# Side-chain preferences of a minibinder against a copper(I)-binding protein

Target, a copper(I)-binding protein from Alphaproteobacteria: MSLKSTLLAALAVTALGLPALAQDIDVMDAYARSASPMAKTGAAFMLINNTGDADDRLIEARSPMGKLVQLHTHIQNAEGVMKMTHVEEGFVVPAGETLVLQRGGNHVMFMGLDKGFEMGDTVPLTLVFEKSGEITLDVPVDPTRKPKEGHGKMHGSGN

Starting design, a 65-residue minibinder: QNFPEVFVMYTEEQIYEIMDLAREALKNGDKEEFDRLMQILYFSALLGEDIPELFAAIKWFEDNQ

Here is the predicted structure of the unmutated complex.
Amino acid sequence: MSLKSTLLAALAVTALGLPALAQDIDVMDAYARSASPMAKTGAAFMLINNTGDADDRLIEARSPMGKLVQLHTHIQNAEGVMKMTHVEEGFVVPAGETLVLQRGGNHVMFMGLDKGFEMGDTVPLTLVFEKSGEITLDVPVDPTRKPKEGHGKMHGSGN
Amino acid sequence: QNFPEVFVMYTEEQIYEIMDLAREALKNGDKEEFDRLMQILYFSALLGEDIPELFAAIKWFEDNQ
Repeated sequence: MSLKSTLLAALAVTALGLPALAQDIDVMDAYARSASPMAKTGAAFMLINNTGDADDRLIEARSPMGKLVQLHTHIQNAEGVMKMTHVEEGFVVPAGETLVLQRGGNHVMFMGLDKGFEMGDTVPLTLVFEKSGEITLDVPVDPTRKPKEGHGKMHGSGN
Repeated sequence: QNFPEVFVMYTEEQIYEIMDLAREALKNGDKEEFDRLMQILYFSALLGEDIPELFAAIKWFEDNQ
């Protein structure tokens, strides 16, 4: 084998063997929902754990589902009115901490859906992190999820 | 398509009022107003606190529009 062939093989093996830096970000407990199959909107919620030693930032969410997908948050104005708005700067995921996306807080918003998400569907979602790059998920649809586990008497479509 | 920059989250009492207005719009055949009010109900059901009977009301409206 020529020296040139050996170098080419070594480079190919090295490129294929490199782990993705996204391993510092662990996305857990992801689910999506819509209010109804007739709704044109949906949302996704999850826990995002950063096991690394440096802060990261969730800067974008992408999906083929819907015409617009954005990172949104829940704010209260000076008059006490609750509002939801796009967060253009994204969400910091501090080193060693877990970022929570949940109802009443930070979330992924889907707009312009052809139809609302239904139980049994999965939602393809790509999360883009400033340092860790892209993480692609197949997010299960679960319209029965409560805003927080253990919150008890939440009125929902369940029993 | 143009999407809202900001969504208002209504209180439980306000959502019950919106249900009443949607019921009236449906009775009067005011489809434009009915559709507008349904969008508000969908946002509340998606992102807000659980409101008793909201999902059942949404289903009823969808079945009767």

The site is a surface of target strands and their adjoining loops. The binder's N-terminal loop runs along the target strand bearing M82 and M84. The end of binder helix 2 rests near target R33, T41, F45 and M109, the following loop meets target R103, and helix 3 reaches the target loop from A35 to M38.

All structures and binding effects described here are computed predictions, not experimental measurements. Each mutant is made from, and compared with, the working design, meaning the best so far and initially the starting design. Mutations always refer to the binder.

## The N-terminal loop and helix 3

E5P changes a loop glutamate whose backbone hydrogen-bonds to target T85. Predicted binding is about the same, and the mutation is not kept. Proline preserves the bond, which suggests that the glutamate side chain adds little.

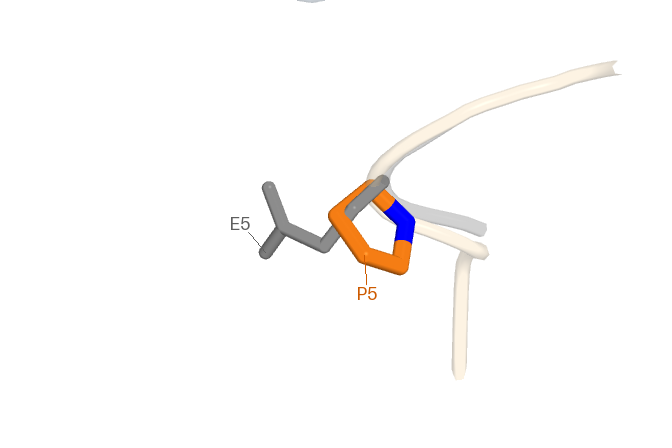
E5P, with the old side chain gray and the new one orange; target residues, blue in other close-ups, are too distant to be drawn. In every panel, a dashed line is a polar contact in that particular model; some don't hold up in repeat predictions, and the text doesn't count them.

P52S+E62F alters helix 3, where P52 has no steady target contact and E62 hydrogen-bonds to target S36 and lies against M38. This mutant is expected to be a weaker binder and is dropped. Neither new residue holds a contact, and binder D50 loses its salt bridge to target R103. Removing the rigid proline may unsettle the nearby loop, but the two mutations cannot be separated.

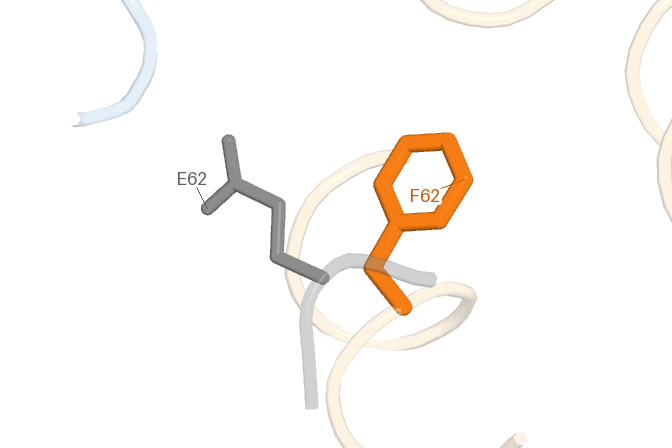
E62F, with the old binder laid onto the new pose and no target residue near enough to draw.

E5Q+M9N pairs another change beside target T85 with replacement of M9, which touches target H74, M82 and M84 and shares a backbone hydrogen bond with M82. The prediction is essentially unchanged, so the working design stays. Q5 only grazes the strand, while N9 retains just the contact and bond with M82. Backbone pairing may matter more here than side-chain reach.

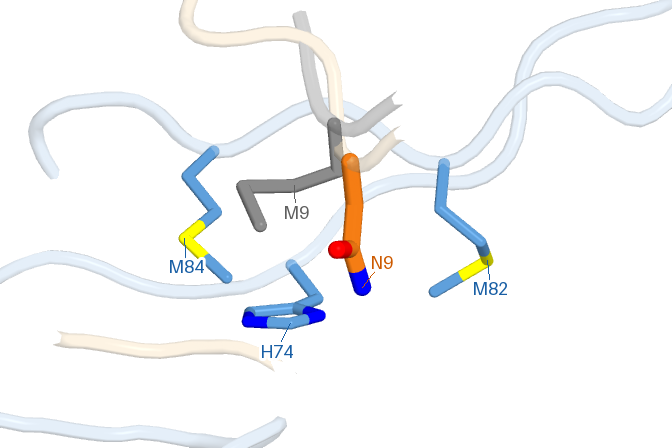
M9N beside target H74, M82 and M84.

E62I alone replaces the glutamate that meets target S36 and M38. It is neutral in the prediction and is not adopted. Isoleucine merely brushes S36, and binder A45 and L46 lose their backbone bonds to target R33. Binder Q39 gains hydrogen bonds to the backbone of target M38 and K40, which may compensate.

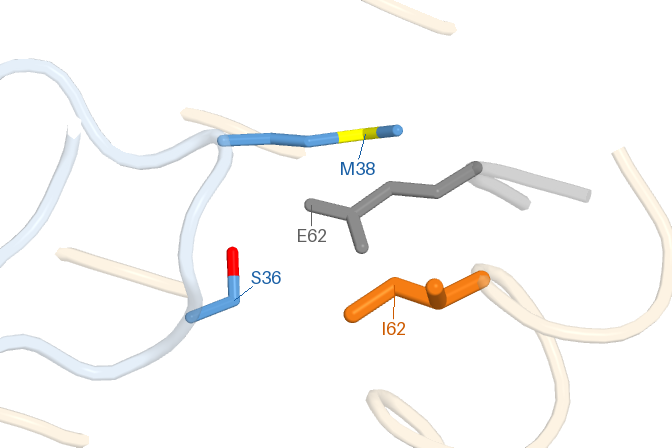
E62I with target S36 and M38.

## The end of helix 2 and the paired strand

V6G+L46K changes V6, which leans on target K83, and L46, which sits among target R33, S34, T41, G42, A43 and M109 with its backbone bonded to R33. The result is a large predicted loss, and the mutant is discarded. No reliable bound arrangement emerges, so new contacts cannot be assigned. Burying a charge at position 46 is a plausible cause, although glycine could also loosen the loop.

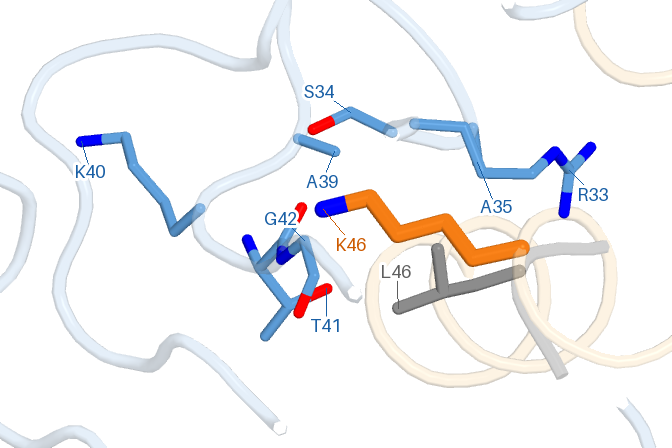
L46K laid onto the earlier design's pose, near target R33, S34, A35, T41 and G42.

L47F+E62Y enlarges a leucine that contacts target F45, M84, H107 and M109, and again replaces the glutamate beside S36 and M38. Expected binding stays level, and neither mutation is kept. F47 additionally reaches target A43 and H74, and Y62 rests on target P37 and M38. Losses elsewhere may offset this, as binder F7 leaves target M84 and binder F55 leaves target A35.

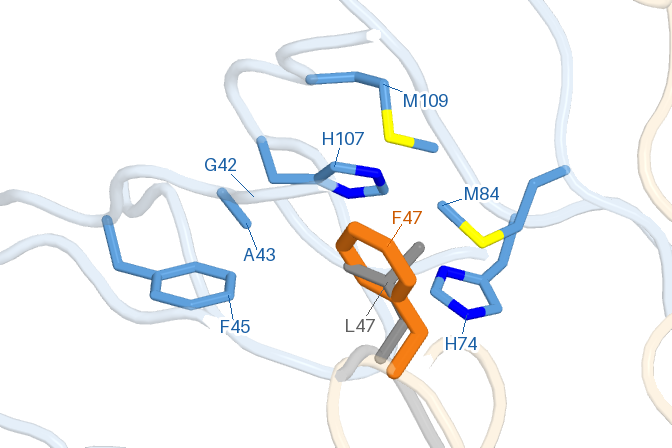
L47F among target A43, F45, H74, M84, H107 and M109.

F7W+E62H combines histidine at that same helix 3 position with a larger ring at F7, which touches target H72, M84 and M111 and pairs with the M84 backbone. There is no appreciable predicted change, and the starting design remains in place. W7 trades H72 for target T41 and M109, and H62 keeps the S36 bond. The exchange of R33 bonds for binder Q39 bonds seen with E62I recurs, so gains and losses may cancel.

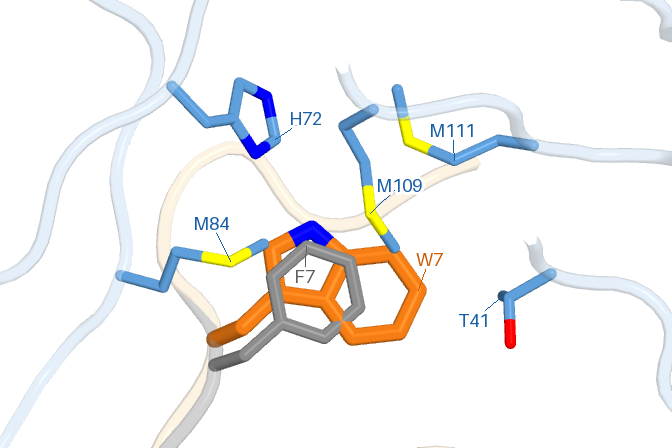
F7W with target T41, H72, M84, M109 and M111.

F7W+Y16F makes the same substitution beside target H72, M84 and M111, together with one at a helix 1 tyrosine that has no steady target contact. The mutant is expected to be a stronger binder and becomes the working design. W7 keeps the backbone pairing and lies against M84 and M111. Its broad ring may suit these flexible methionines, or F16 may help the binder's fold; neither effect is isolated.

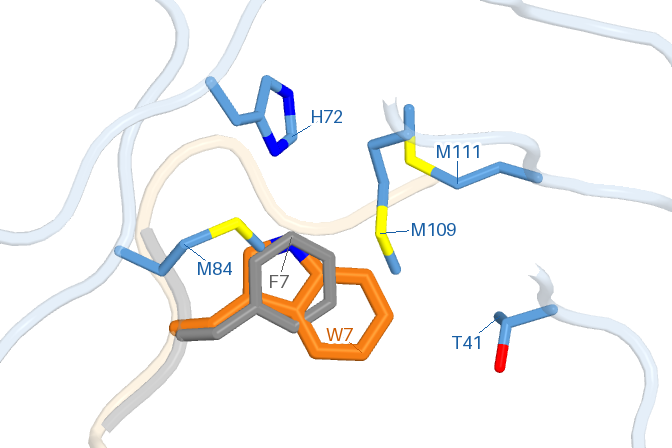
F7W in the F7W+Y16F mutant, with target T41, H72, M84, M109 and M111.

W7Y+L46F exchanges the tryptophan on target M84 and M111 and the leucine lodged between target R33 and M109. Predicted binding falls sharply, and both mutations are dropped. Y7 makes the contacts of the original phenylalanine. F46 gains target A35 but loses R33, and the backbone bond from binder A45 to R33 also disappears. The ring probably fits the leucine's pocket poorly and displaces the helix end.

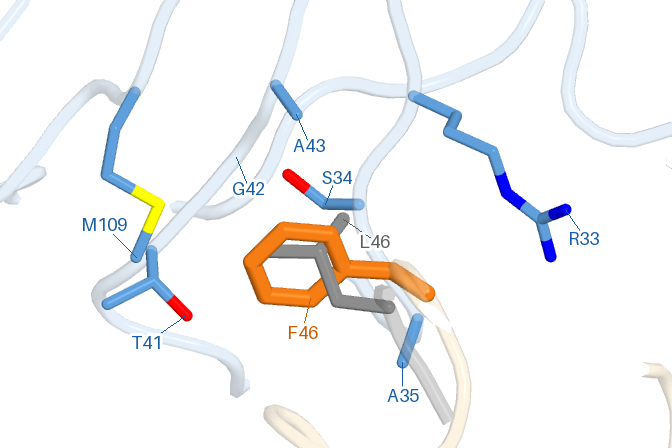
L46F among target R33, S34, A35, T41, A43 and M109.

L46I+Q65D puts an isomer of leucine in that pocket and changes the terminal glutamine, which skims target M38. A predicted loss follows, leaving the working design as it is. I46 no longer reaches target T41, A43 or M109, the backbone bonds to R33 are lost, and D65 has no steady partner. Branching close to the backbone may keep isoleucine from filling the pocket.

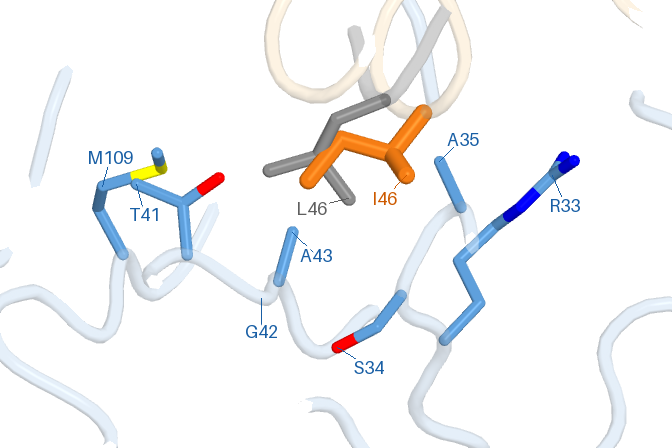
L46I with target R33, S34, A35, T41, G42, A43 and M109.

F43V shrinks a helix 2 residue that, in the working design, contacts target M84 and M109. This single mutation gives a predicted gain and is carried forward. Valine makes only glancing contact with target T41, but binder M9 now meets target K83 and M84, and binder Y42 meets target S36. Removing the ring may let neighbouring parts of the binder settle closer.

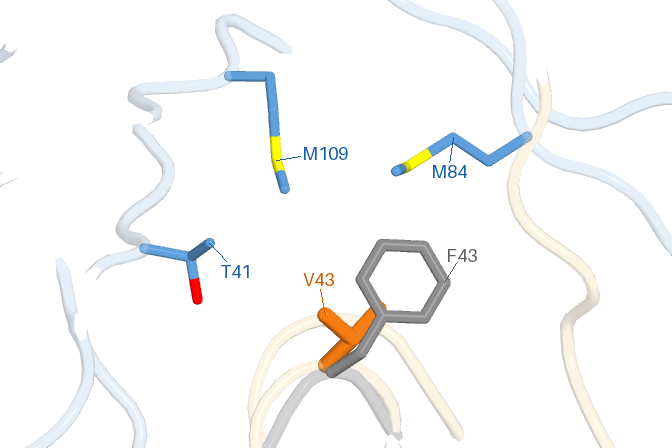
F43V near target T41, M84 and M109.

## The flanking loops and helix 2

F3S+W7V removes two aromatic rings: F3 lies against target K67, L68, M111 and G112, and W7 against M84 and M111. The mutant is expected to be a weaker binder and is set aside. S3 holds no contact, while V7 keeps its M84 contact and backbone bond but loses M111. Uncovering the hydrophobic surface around M111 is the likely cost, though each mutation's share is unknown.

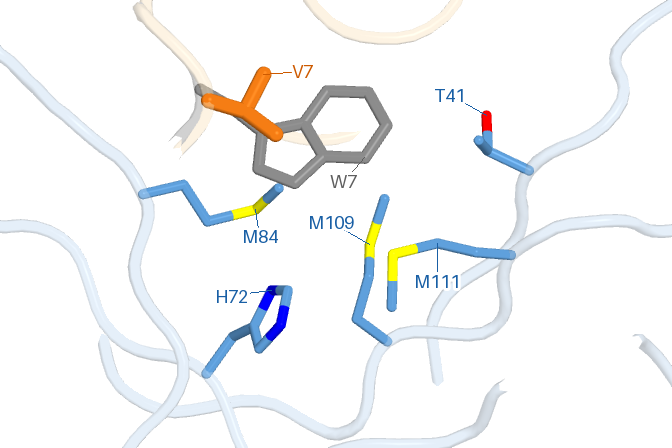
W7V with target T41, H72, M84, M109 and M111.

Y10P+F55K changes a loop tyrosine with no steady target contact and a helix 3 phenylalanine that just reaches target R33. The pair brings a predicted gain and joins the working design. Neither new residue contacts the target steadily, and target H74 now meets binder L47 instead of M9. These contacts do not explain the result; a stiffer loop or a more polar helix surface might contribute.

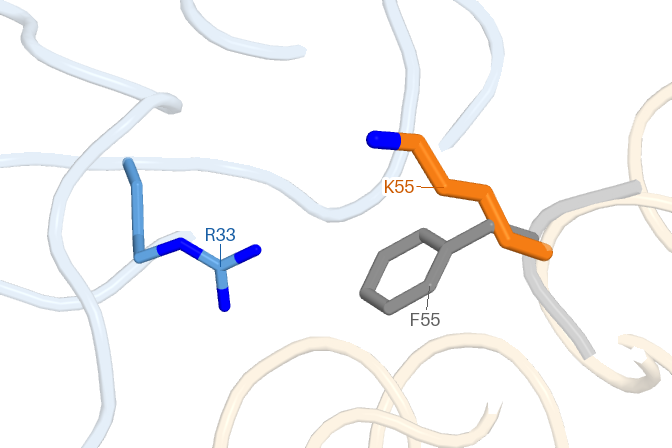
F55K near target R33.

V8Y+L46D replaces a valine in light contact with target V81, M82 and K83, along with the leucine in the pocket by target A43 and M109. The predicted loss is large, and neither mutation is retained. Y8 rests on V81 and K83. D46 hydrogen-bonds to target T41 and the A35 backbone but gives up G42, A43 and M109. These polar bonds probably cannot repay the cost of stripping water from a carboxylate.

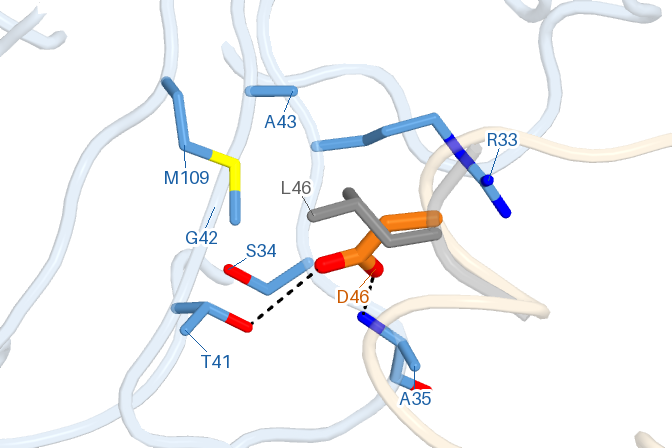
L46D among target R33, S34, A35, T41, A43 and M109.

D50T+Q65F changes the aspartate that forms a salt bridge with target R103 and touches P147, plus the glutamine at the edge of target M38. Modelled binding is weaker, so the working design stands. T50 hydrogen-bonds to R103 but loses P147, and F65 finds no steady contact. A neutral hydroxyl is probably a poor substitute for a charge pair, although F65 may contribute.

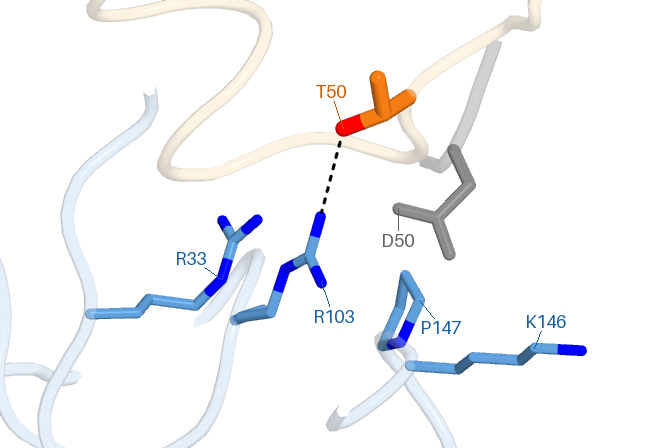
D50T with target R33, R103, K146 and P147.

L46H+G48E alters the pocket leucine and a loop glycine whose backbone bonds to target R103. This mutant is expected to be a much weaker binder and is dropped. Like aspartate, H46 bonds to target T41 and the A35 backbone while losing A43 and M109. E48 keeps the R103 bond and adds one to target H74. A polar ring in the pocket is a likely cause, and replacing glycine may also strain the turn.

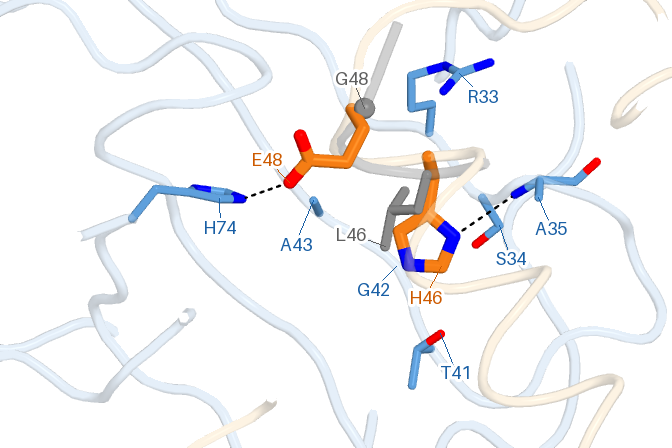
L46H+G48E with target R33, S34, A35, T41, G42, A43 and H74.

V8W+L46W places tryptophan both at the valine skirting target V81 to K83 and at the pocket leucine. A large predicted loss rules the pair out. W8 remains peripheral. W46 touches the same target residues as leucine, but its backbone bonds to R103 instead of R33, and binder D50 leaves target P147. The bulky ring may shift the helix end despite keeping the same neighbours.

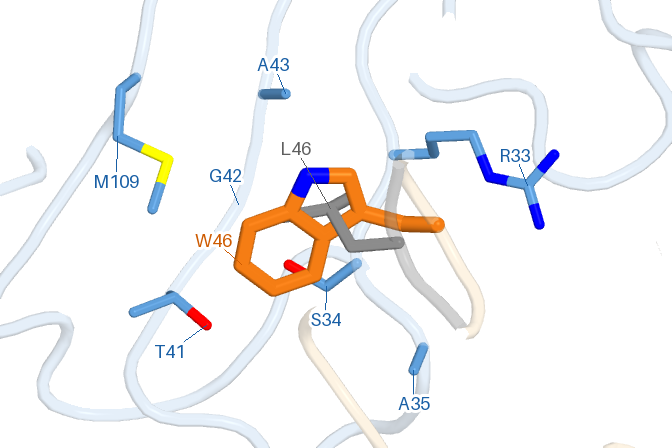
L46W among target R33, S34, T41, G42, A43 and M109.

Y42I replaces a helix 2 tyrosine lying across target A35, M38 and A39. Predicted binding holds steady, and the mutation is not taken up. Isoleucine keeps A35 and A39, and binder E49 gains a salt bridge to target K148. A smaller hydrophobic side chain appears adequate against these alanines.

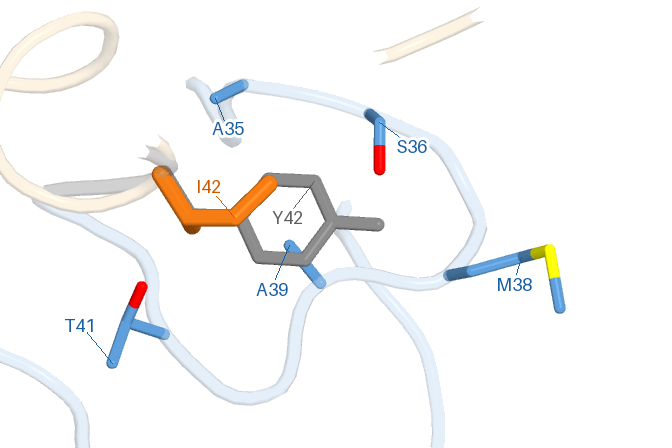
Y42I with target A35, S36, M38, A39 and T41.

## The interface as a whole

The best design overall carries F7W+Y10P+Y16F+F43V+F55K. It is expected to be a much stronger binder than the starting design, and its interface is predicted with confidence.

Final sequence: QNFPEVWVMPTEEQIFEIMDLAREALKNGDKEEFDRLMQILYVSALLGEDIPELKAAIKWFEDNQ

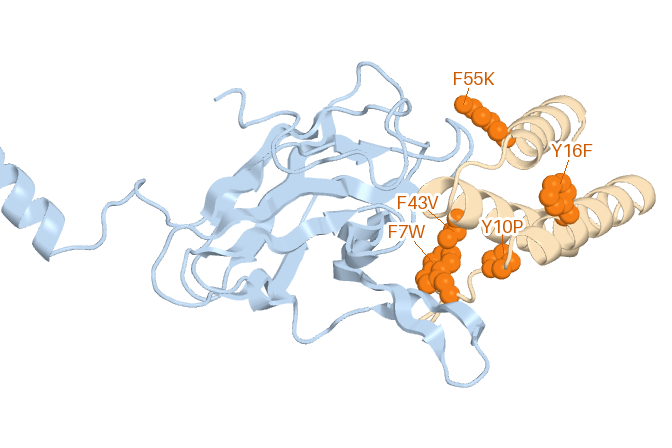
The final complex, with the target pale blue, the binder pale orange and side chains that differ from the start as orange spheres.

The predictions most consistently favor leucine at binder position 46, reaching target T41, A43 and M109 while its backbone bonds to R33. Mutants with a charged, polar or aromatic residue there all show large predicted losses, and the isoleucine mutant a smaller one. Each carries a second mutation, so the case rests on the repeated pattern.

Around this pocket, the predictions favor leucine or phenylalanine at binder position 47 and aspartate at 50, facing target R103. In the N-terminal loop they favor backbone pairing with target M82 and M84, and aromatic residues at binder positions 3 and 7 covering target M111. At position 43, compact valine is preferred to phenylalanine. Positions 5, 9, 42 and 62 tolerate at least some substitution, while P10, F16 and K55 belong to favorable pairs without steady target contacts of their own. The changes to avoid are altering the shape or polarity of L46, removing both N-terminal aromatic rings and, probably, neutralizing D50.